Side-chain replacements in a minibinder against primosomal replication protein N

The target was primosomal replication protein N from a Betaproteobacteria bacterium, possibly a single domain of it. The site centred on two strands and the short loop joining them, which a helical minibinder of 93 residues was modelled to contact. All structures and outcomes described here were computed, and none was confirmed by experiment.

Target sequence: MGPESNSVSLQAVLLSMQSLRYTPGGVAMIDAVLSHRSTQREGGHPRQVELDMSARFADRAAEQLSRTPLGSVLRVQGFLAPRRRGSKSVLLHVTEFQQDPTPASLSGSV

Starting binder sequence: QFKLSKKGRKGLSPREREILKQAEINFDLWKKRNPNQIEELRALKAAKGGRLSYEDLEDFFKEPVKPKSMSPKDEEVFMRLFILIAKEWINSQ

Predicted starting complex, target first:
């Protein structure tokens, strides 16, 4: 049985985060809210998208996030899962992320 | 250090007793490292009328974040024992 596709890429502002915590097995965890705004194409038409996404960072990603300032723009990769078994509510499980570089206009003009 | 009661230990195999020792260690570490989750657990206890069921704690601790290296059988035993330890602890507070 090959891998099943469940992959999300999202560029978003780190709006908030909860305190670092640890699971019973000792895995570091942070729950956060990612704020996304974009224009997408749907059937050839522009569609405005504004979304606050609940996200969970674990292990190495949680430790990295704990050092990341709120308001940072992140490119995240992860997968979706129900918040709990049987829940209709979903959570983005972030497996890795990168902080976007500062725009060139803000890099200390010559 | 909080330990599972004699009643809670009843019927455990030698392998399950090994896993219990690890679960008790992990629970002490969990308490030390998770003050905010302890406050959440206390608030949940108050909201539930001063006592938490096994199912309440099972839901509280269920986080399907990543595969564990432990076998599925041992992981199931570990989590069951961890939850039992947590249940005895919170309901004795």
């Amino acid at each position: 049985m090959g891998p099943e596709s469940n992959s999300v890429s999202l560029q978003a502002v780190l709006l908030s985060m909860q305190s670092l915590r640890y699971t019973p097995g000792g895995v570091a965890m942070i729950d956060a809210v990612l704020s996304h705004r974009s224009t997408q194409r749907e059937g050839g038409h522009p569609r405005q998208v504004e979304l606050d996404m609940s996200a969970r960072f674990a292990d190495r990603a949680a430790e990295q996030l704990s050092r990341t300032p709120l308001g940072s723009v992140l490119r995240v990769q992860g997968f979706l899962a129900p918040r709990r078994r049987g829940s209709k509510s979903v959570l983005l499980h972030v497996t890795e992320f990168q902080q976007d570089p500062t725009p060139a206009s803000l890099s200390g003009s010559v | 250090q909080f330990k599972l009661s004699k009643k809670g230990r009843k019927g455990l195999s030698p392998r399950e007793r090994e896993i219990l020792k690890q679960a008790e260690i992990n629970f002490d570490l969990w308490k030390k490292r998770n003050p905010n989750q302890i406050e959440e657990l206390r608030a949940l206890k108050a909201a539930k009328g001063g006592r938490l069921s096994y199912e309440d704690l099972e839901d509280f601790f269920k986080e399907p974040v990543k595969p564990k290296s432990m076998s599925p059988k041992d992981e199931e035993v570990f989590m069951r024992l961890f939850i039992l330890i947590a249940k005895e602890w919170i309901n004795s507070q």

Target residues are identified as such throughout, and all others belong to the binder. In the starting design, which served as the first lead, F61, F78, M79 and F82 lay against target P24. N26 hydrogen-bonded to that proline's backbone, and W30, N34 and Q37 to the backbone of target Y22. E63 formed a salt bridge with target R21.

1. The first variant combined D28→E, K62→N and K66→R. Neither D28 nor K62 had a persistent target contact, and K66 only grazed target V27. Against the target, these replacements made for a better predicted binder, which became the current lead. R66 rested on target V27 and N62 brushed target R84, while E28 remained free and Q37 lost its backbone hydrogen bond. Arginine's broad end may have covered the valine better, although no replacement could be credited individually.

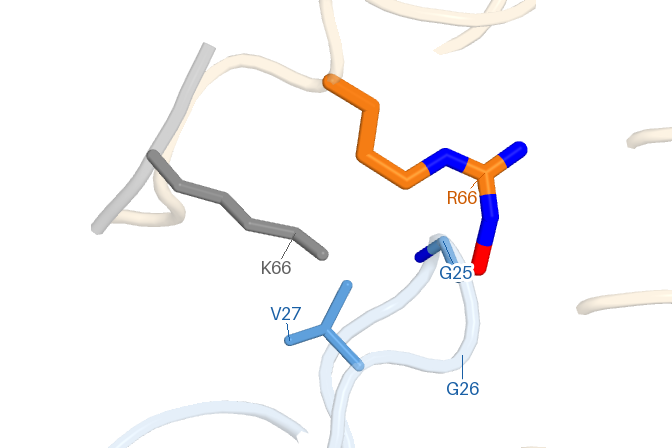
K66→R beside target G25, G26 and V27, with the old binder laid onto the new pose; the old side chain is gray, the new one orange and the target's residues blue. Throughout, dashed lines are the polar contacts of just the one model drawn; some don't hold up in repeat predictions, and the text doesn't count them.

2. F82→Y added a hydroxyl to a ring in helix 4 that lay against target P24. Once it was made, the predicted interaction was undermined, and the lead was retained. Y82 still met the proline, so the contacts did not explain the decline. One possibility was that the hydroxyl lacked a partner in these nonpolar surroundings.

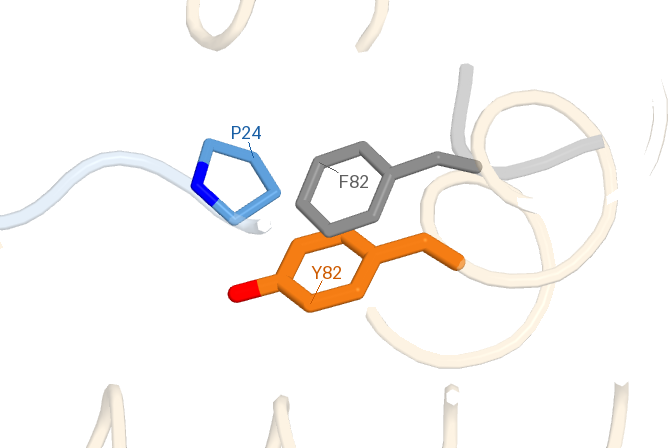
F82→Y beside target P24.

3. E63→Q was paired with F78→Y. In the current lead, the loop residue E63 leaned on target T23, and F78 on target P24. The resulting binder was a much weaker predicted hit and was discarded. It could not be placed reliably on the target. Either the lost charge or a hydroxyl near the proline could have been responsible.

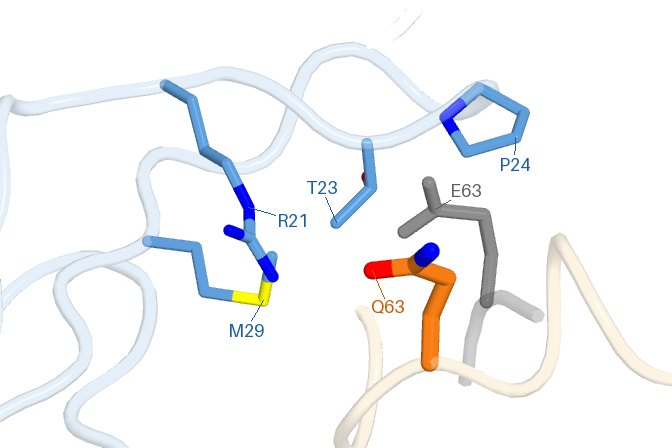
E63→Q with target R21, T23, P24 and M29.

4. R33→G and F82→Y altered residues that contacted target Y22 and P24, respectively. The pair made for a far worse binder in the prediction and was not kept. No dependable binding arrangement emerged. Since F82→Y alone had cost less, glycine probably added to the damage by uncovering the target tyrosine or loosening helix 1.

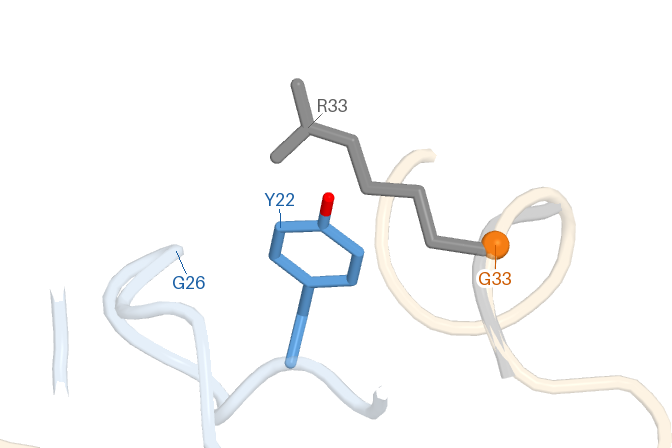
R33→G near target Y22 and G26, with the variant laid onto the earlier design's pose.

5. Q37→W, at a helix 2 position touching target R21, was combined with F82→I beside target P24. With both in place, the modelled interaction was weakened, and the lead stood. The binder shifted: W37 spread over target R21, T23 and M29, W30 met target T23 and P24, and E40 paired with target R21. I82 still reached the proline, but M79 left it, and N34 no longer rested on target Y22. The new contacts apparently did not compensate for the disturbed fit.

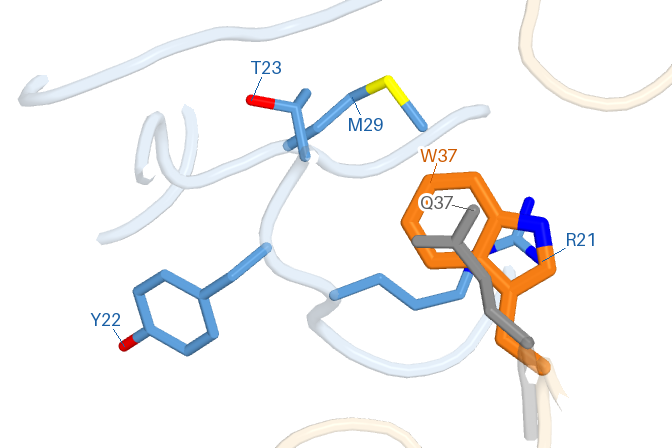
Q37→W with target R21, Y22, T23 and M29.

6. The next variant carried R33→K, N34→D and R66→K. R33 and N34 lay against target Y22, N34 also bonding to its backbone, and R66 covered target V27. This binder was a weaker computed hit than the current lead and was set aside. K33 stayed on the tyrosine, D34 kept the hydrogen bond but leaned on target R21, and Q37 regained its backbone bond. K66 lost hold of the valine, consistent with a preference for arginine there, though N34's lost packing may also have mattered.

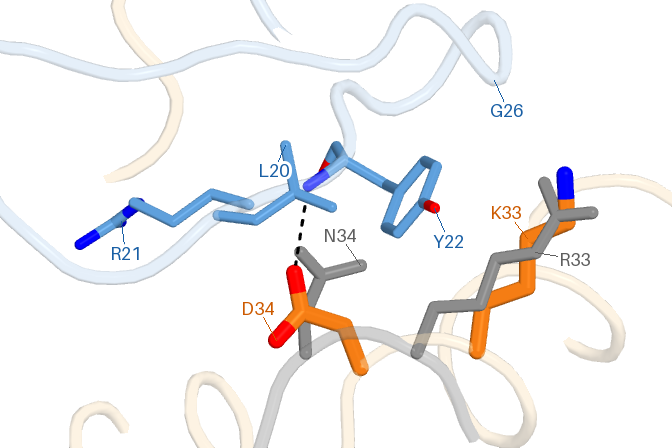
N34→D and R33→K with target L20, R21, Y22 and G26.

7. W30→L and F82→L put leucine in place of two aromatic residues, the first hydrogen-bonded to the backbone of target Y22 and the second resting on target P24. They made for a much poorer predicted binder and were dropped. The complex could not be modelled with confidence. Leucine offers neither a hydrogen-bond donor in its side chain nor a flat face, and either deficit may have contributed.

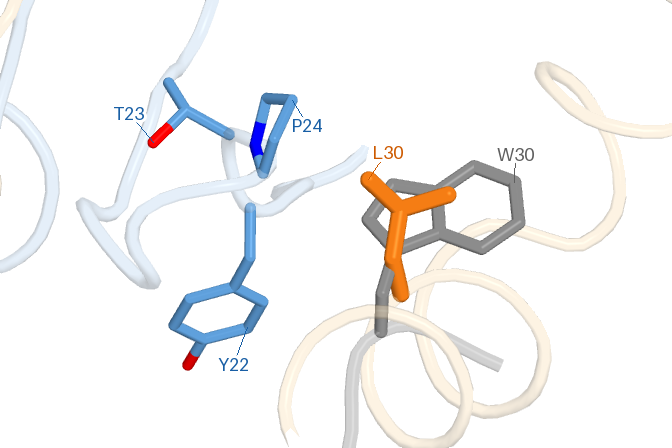
W30→L with target Y22, T23 and P24.

8. F82→G removed the side chain that met target P24. Once this was done, the computed interaction was severely undermined, and the lead was unchanged. No reliable placement was found. Because the replacement stood alone, the loss could be assigned to position 82, where glycine probably left a cavity beside the proline and may have destabilised helix 4.

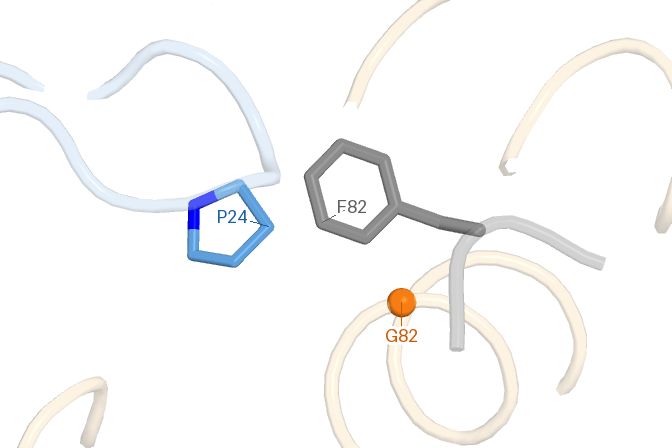
F82→G beside target P24.

9. W30→Y was made together with F60→Y. W30 bonded to the backbone of target Y22, whereas F60, in helix 3, had no lasting target contact. The variant was a stronger predicted hit and became the current lead. Y30 exchanged the hydrogen bond for packing against target T23 and P24, Y60 stayed off the target, and K68 gained a salt bridge with target D59. The smaller ring at position 30 plausibly fitted the loop better, although an indirect effect of Y60 was not excluded.

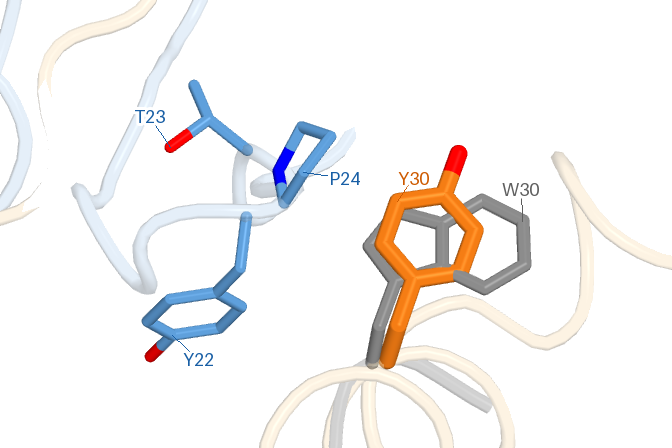
W30→Y with target Y22, T23 and P24.

10. Y30→F, E63→K and F82→Y were introduced together. Y30 contacted target T23 and P24, E63 now formed salt bridges with target R21 and R56, and F82 lay on target P24. The combination made for a far worse modelled binder and was rejected. Its position on the target was left uncertain. Lysine facing two arginines was probably repelled, but F82→Y was already unfavourable and the loss of Y30's hydroxyl was never tested alone.

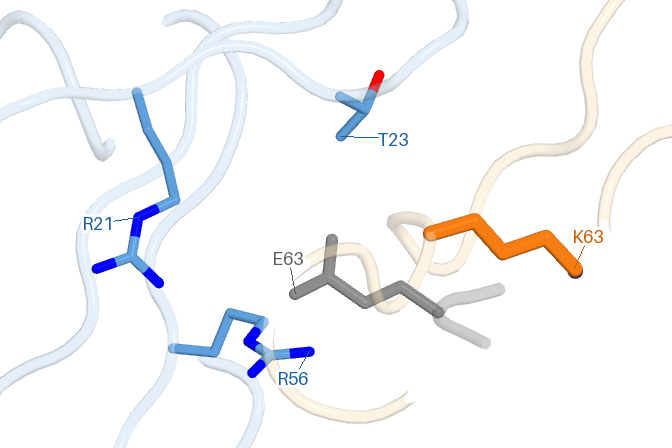
E63→K with target R21, T23 and R56.

11. E63→A removed the partner of target R21 and R56, and was accompanied by F82→Y at target P24. After these replacements, the predicted interaction was greatly weakened, so neither was carried forward. Again no trustworthy arrangement was obtained. Alanine carries no charge, which suggested that losing glutamate's contacts was costly even without repulsion, at least alongside Y82.

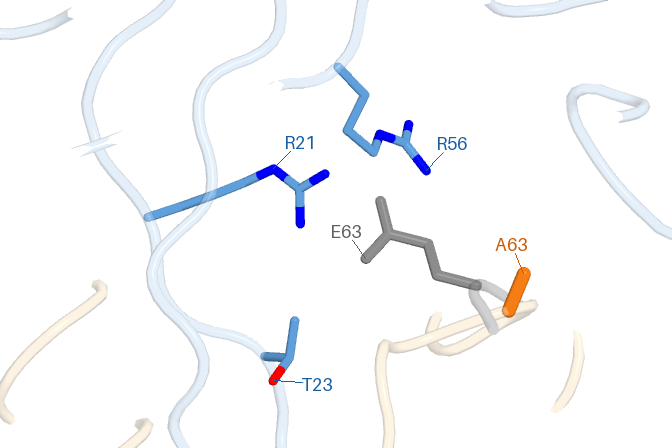
E63→A near target R21, T23 and R56, with the variant laid onto the earlier design's pose.

12. E63→V, F78→L and F82→H changed the same salt-bridging residue and two rings lying on target P24. This binder was predicted to be a weaker hit than the current lead, which was kept. It settled in a shifted position, with V63 against target M29, R56 and A58, and E55 and E58 against target R84. H82 still touched the proline, but L78 did not. Q37 regained its backbone bond, while N26 and N34 lost theirs and R33 left target Y22. Valine thus found nonpolar contacts, but the hold on the central loop seemed to suffer.

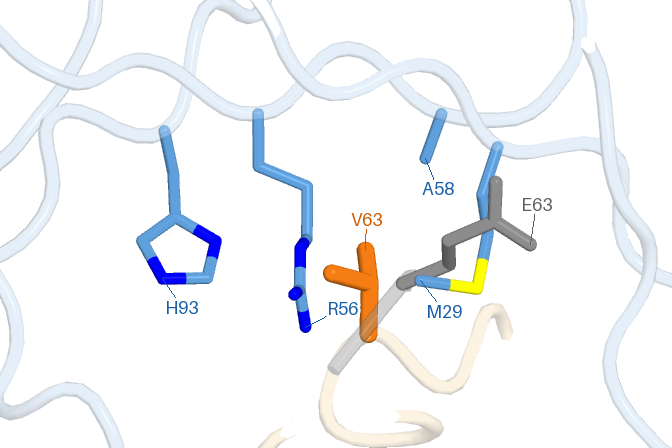
E63→V with target M29, R56, A58 and H93, the old binder laid onto the new pose.

13. K68→E reversed the charge of a loop residue paired with target D59. Against the target, it made for an essentially unchanged binder in the prediction and was not adopted. E68 had no stable target contact, while R66 picked up packing against target V27. The salt bridge probably contributed little, as is common for exposed ion pairs, or the valine contact offset its loss.

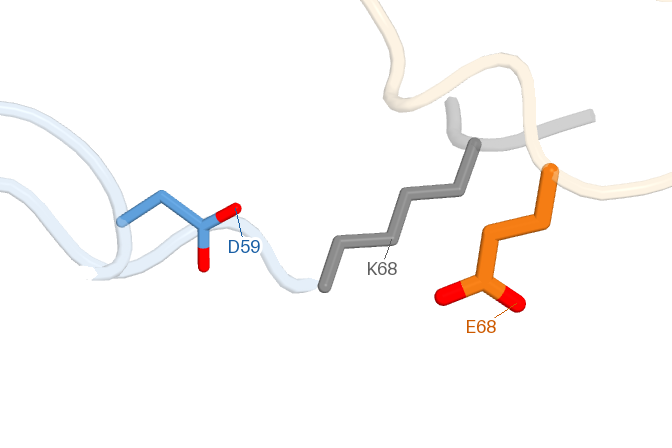
K68→E beside target D59.

14. F61→L was combined with E75→Y. F61 lay against target P24, and E75, in helix 4, had no regular target contact. Once both were made, the modelled interaction was strengthened, and the variant became the current lead. L61 only skimmed the proline, and Y75 did not engage the target. E63 moved from target R21 to T23, P67 gained contact with target V27, and K68 lost its salt bridge. A smaller residue at position 61 may have let the adjoining loop settle, but the contacts gave no clear explanation.

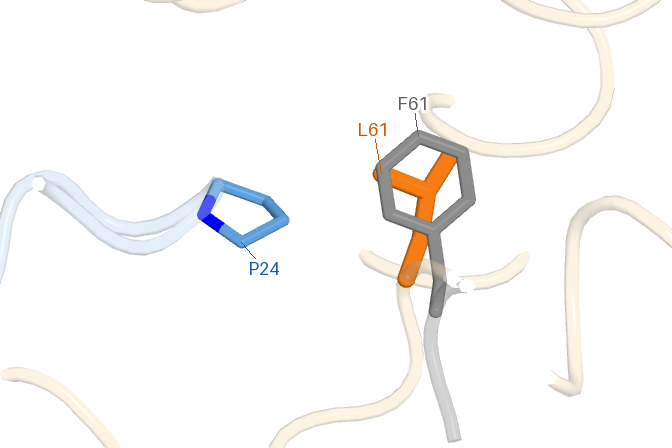
F61→L beside target P24.

15. A86→L enlarged a helix 4 residue that had no consistent contact with the target. The binder carrying it was a stronger computed hit and took over as the current lead. L86 also stayed clear of the target. However, the backbone of binder D59 now hydrogen-bonded to target R84, and N62 bonded to the backbone of target R83 and lay against target R84, while E63 left target T23. The effect was presumably indirect, perhaps through fuller packing within the binder.

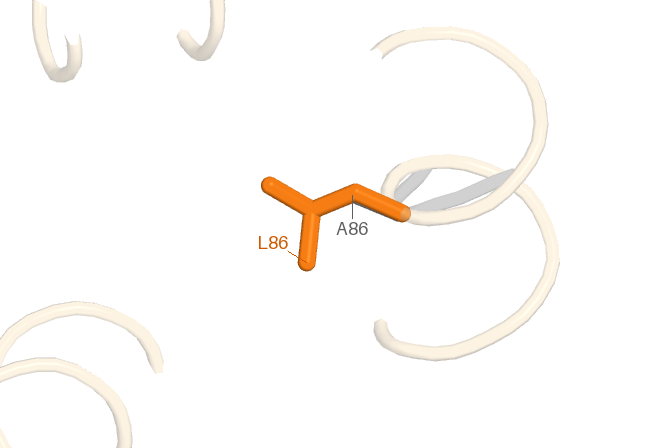
A86→L, with no target residue close enough to be drawn.

16. L61→M and F82→I replaced two residues that both rested on target P24 in the current lead. They made for a far worse predicted binder and were abandoned. Both new side chains still reached the proline, but P64 lost contact with it, binder D59 lost its bond to target R84, and E63 lost a salt bridge it had formed with target R85. Hydrophobicity alone was apparently insufficient, and side-chain shape may have governed how the neighbouring binder loop sat.

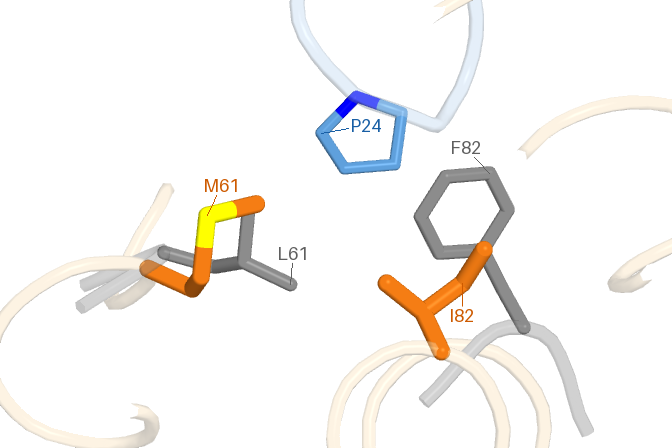
L61→M and F82→I beside target P24.

17. P67→Q altered a loop residue lying across target G25 and V27. With this replacement, the predicted interaction was undermined, and the lead remained. Q67 made only glancing contact with target G25, P64 left target T23 and P24, and E63 traded target R85 for T23. K68 recovered its salt bridge with target D59. Proline had probably both covered the nonpolar patch and held the binder loop in shape.

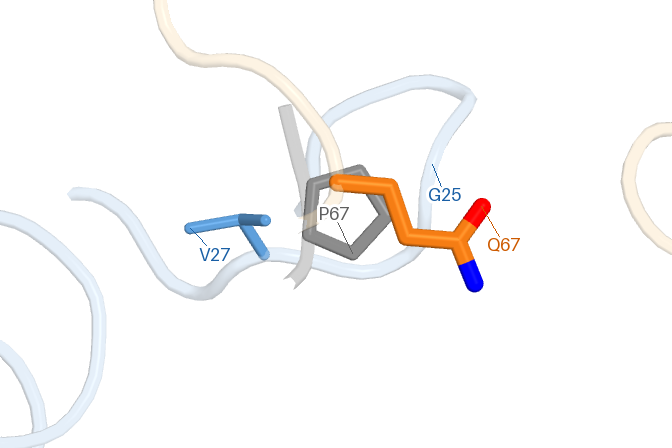
P67→Q with target G25 and V27.

18. R33→P, N36→Y and F82→M were made together. R33 contacted target Y22, N36 lightly touched target S19, and F82 lay on target P24. The variant was a much weaker predicted hit than the current lead and was not retained. It yielded no credible placement. Proline may have distorted helix 1, and methionine lacked the ring at position 82, but the three effects could not be separated.

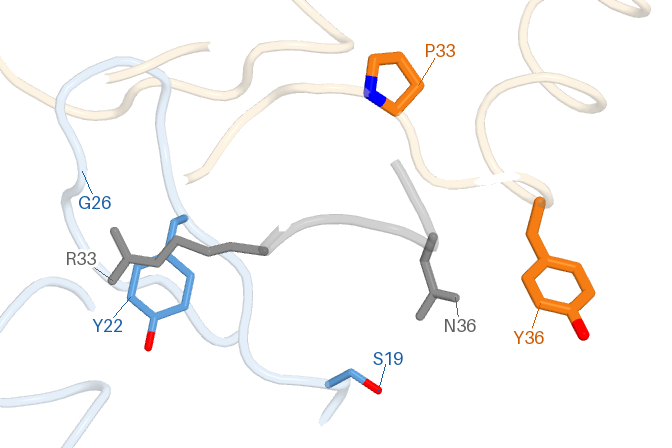
N36→Y and R33→P near target S19, Y22 and G26, with the variant laid onto the earlier design's pose.

The best design overall was variant 15, which carried D28→E, W30→Y, F60→Y, F61→L, K62→N, K66→R, E75→Y and A86→L. It was predicted to be a far better binder than the starting design, and its interface was modelled with confidence.

Final binder sequence: QFKLSKKGRKGLSPREREILKQAEINFELYKKRNPNQIEELRALKAAKGGRLSYEDLEDYLNEPVRPKSMSPKDYEVFMRLFILILKEWINSQ

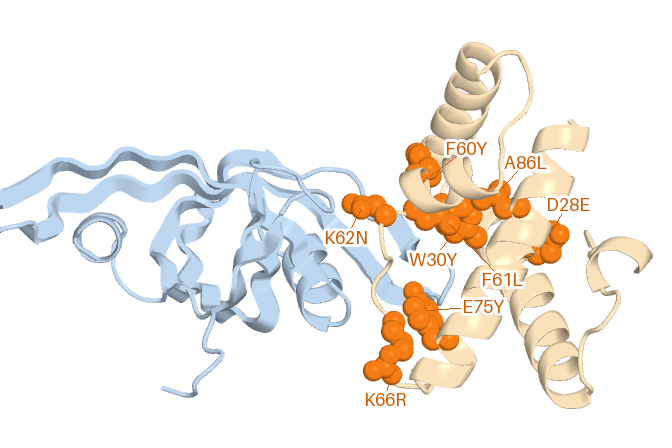
The whole final complex, with the target in pale blue, the binder in pale orange and the side chains that differ from the start as orange spheres.

The predictions favoured enclosing target P24 with the largely nonpolar side chains of Y30, L61, P64, F78, M79 and F82. Phenylalanine at position 82 was the clearest preference, since tyrosine and glycine each did worse alone and no combination that replaced it improved on the lead. Around this core, the favoured design used N26 and N34 to hydrogen-bond to the target backbone, R33 to cover target Y22 and Q37 to meet target R21. The binder loop supplied V65 and a rigid P67 for the nonpolar surface around target V27. Binder D59, N62 and the acidic E63 engaged target R83 to R85, apparently helped from a distance by leucine at position 86.

The predictions argued against a hydroxyl or a cavity at position 82 and against glutamine at position 67. Less directly, because these came only in combinations, they disfavoured glycine or proline at position 33 and removal of the acid at position 63. Close fit around the target's proline loop appeared to matter more than an outlying salt bridge such as that of K68.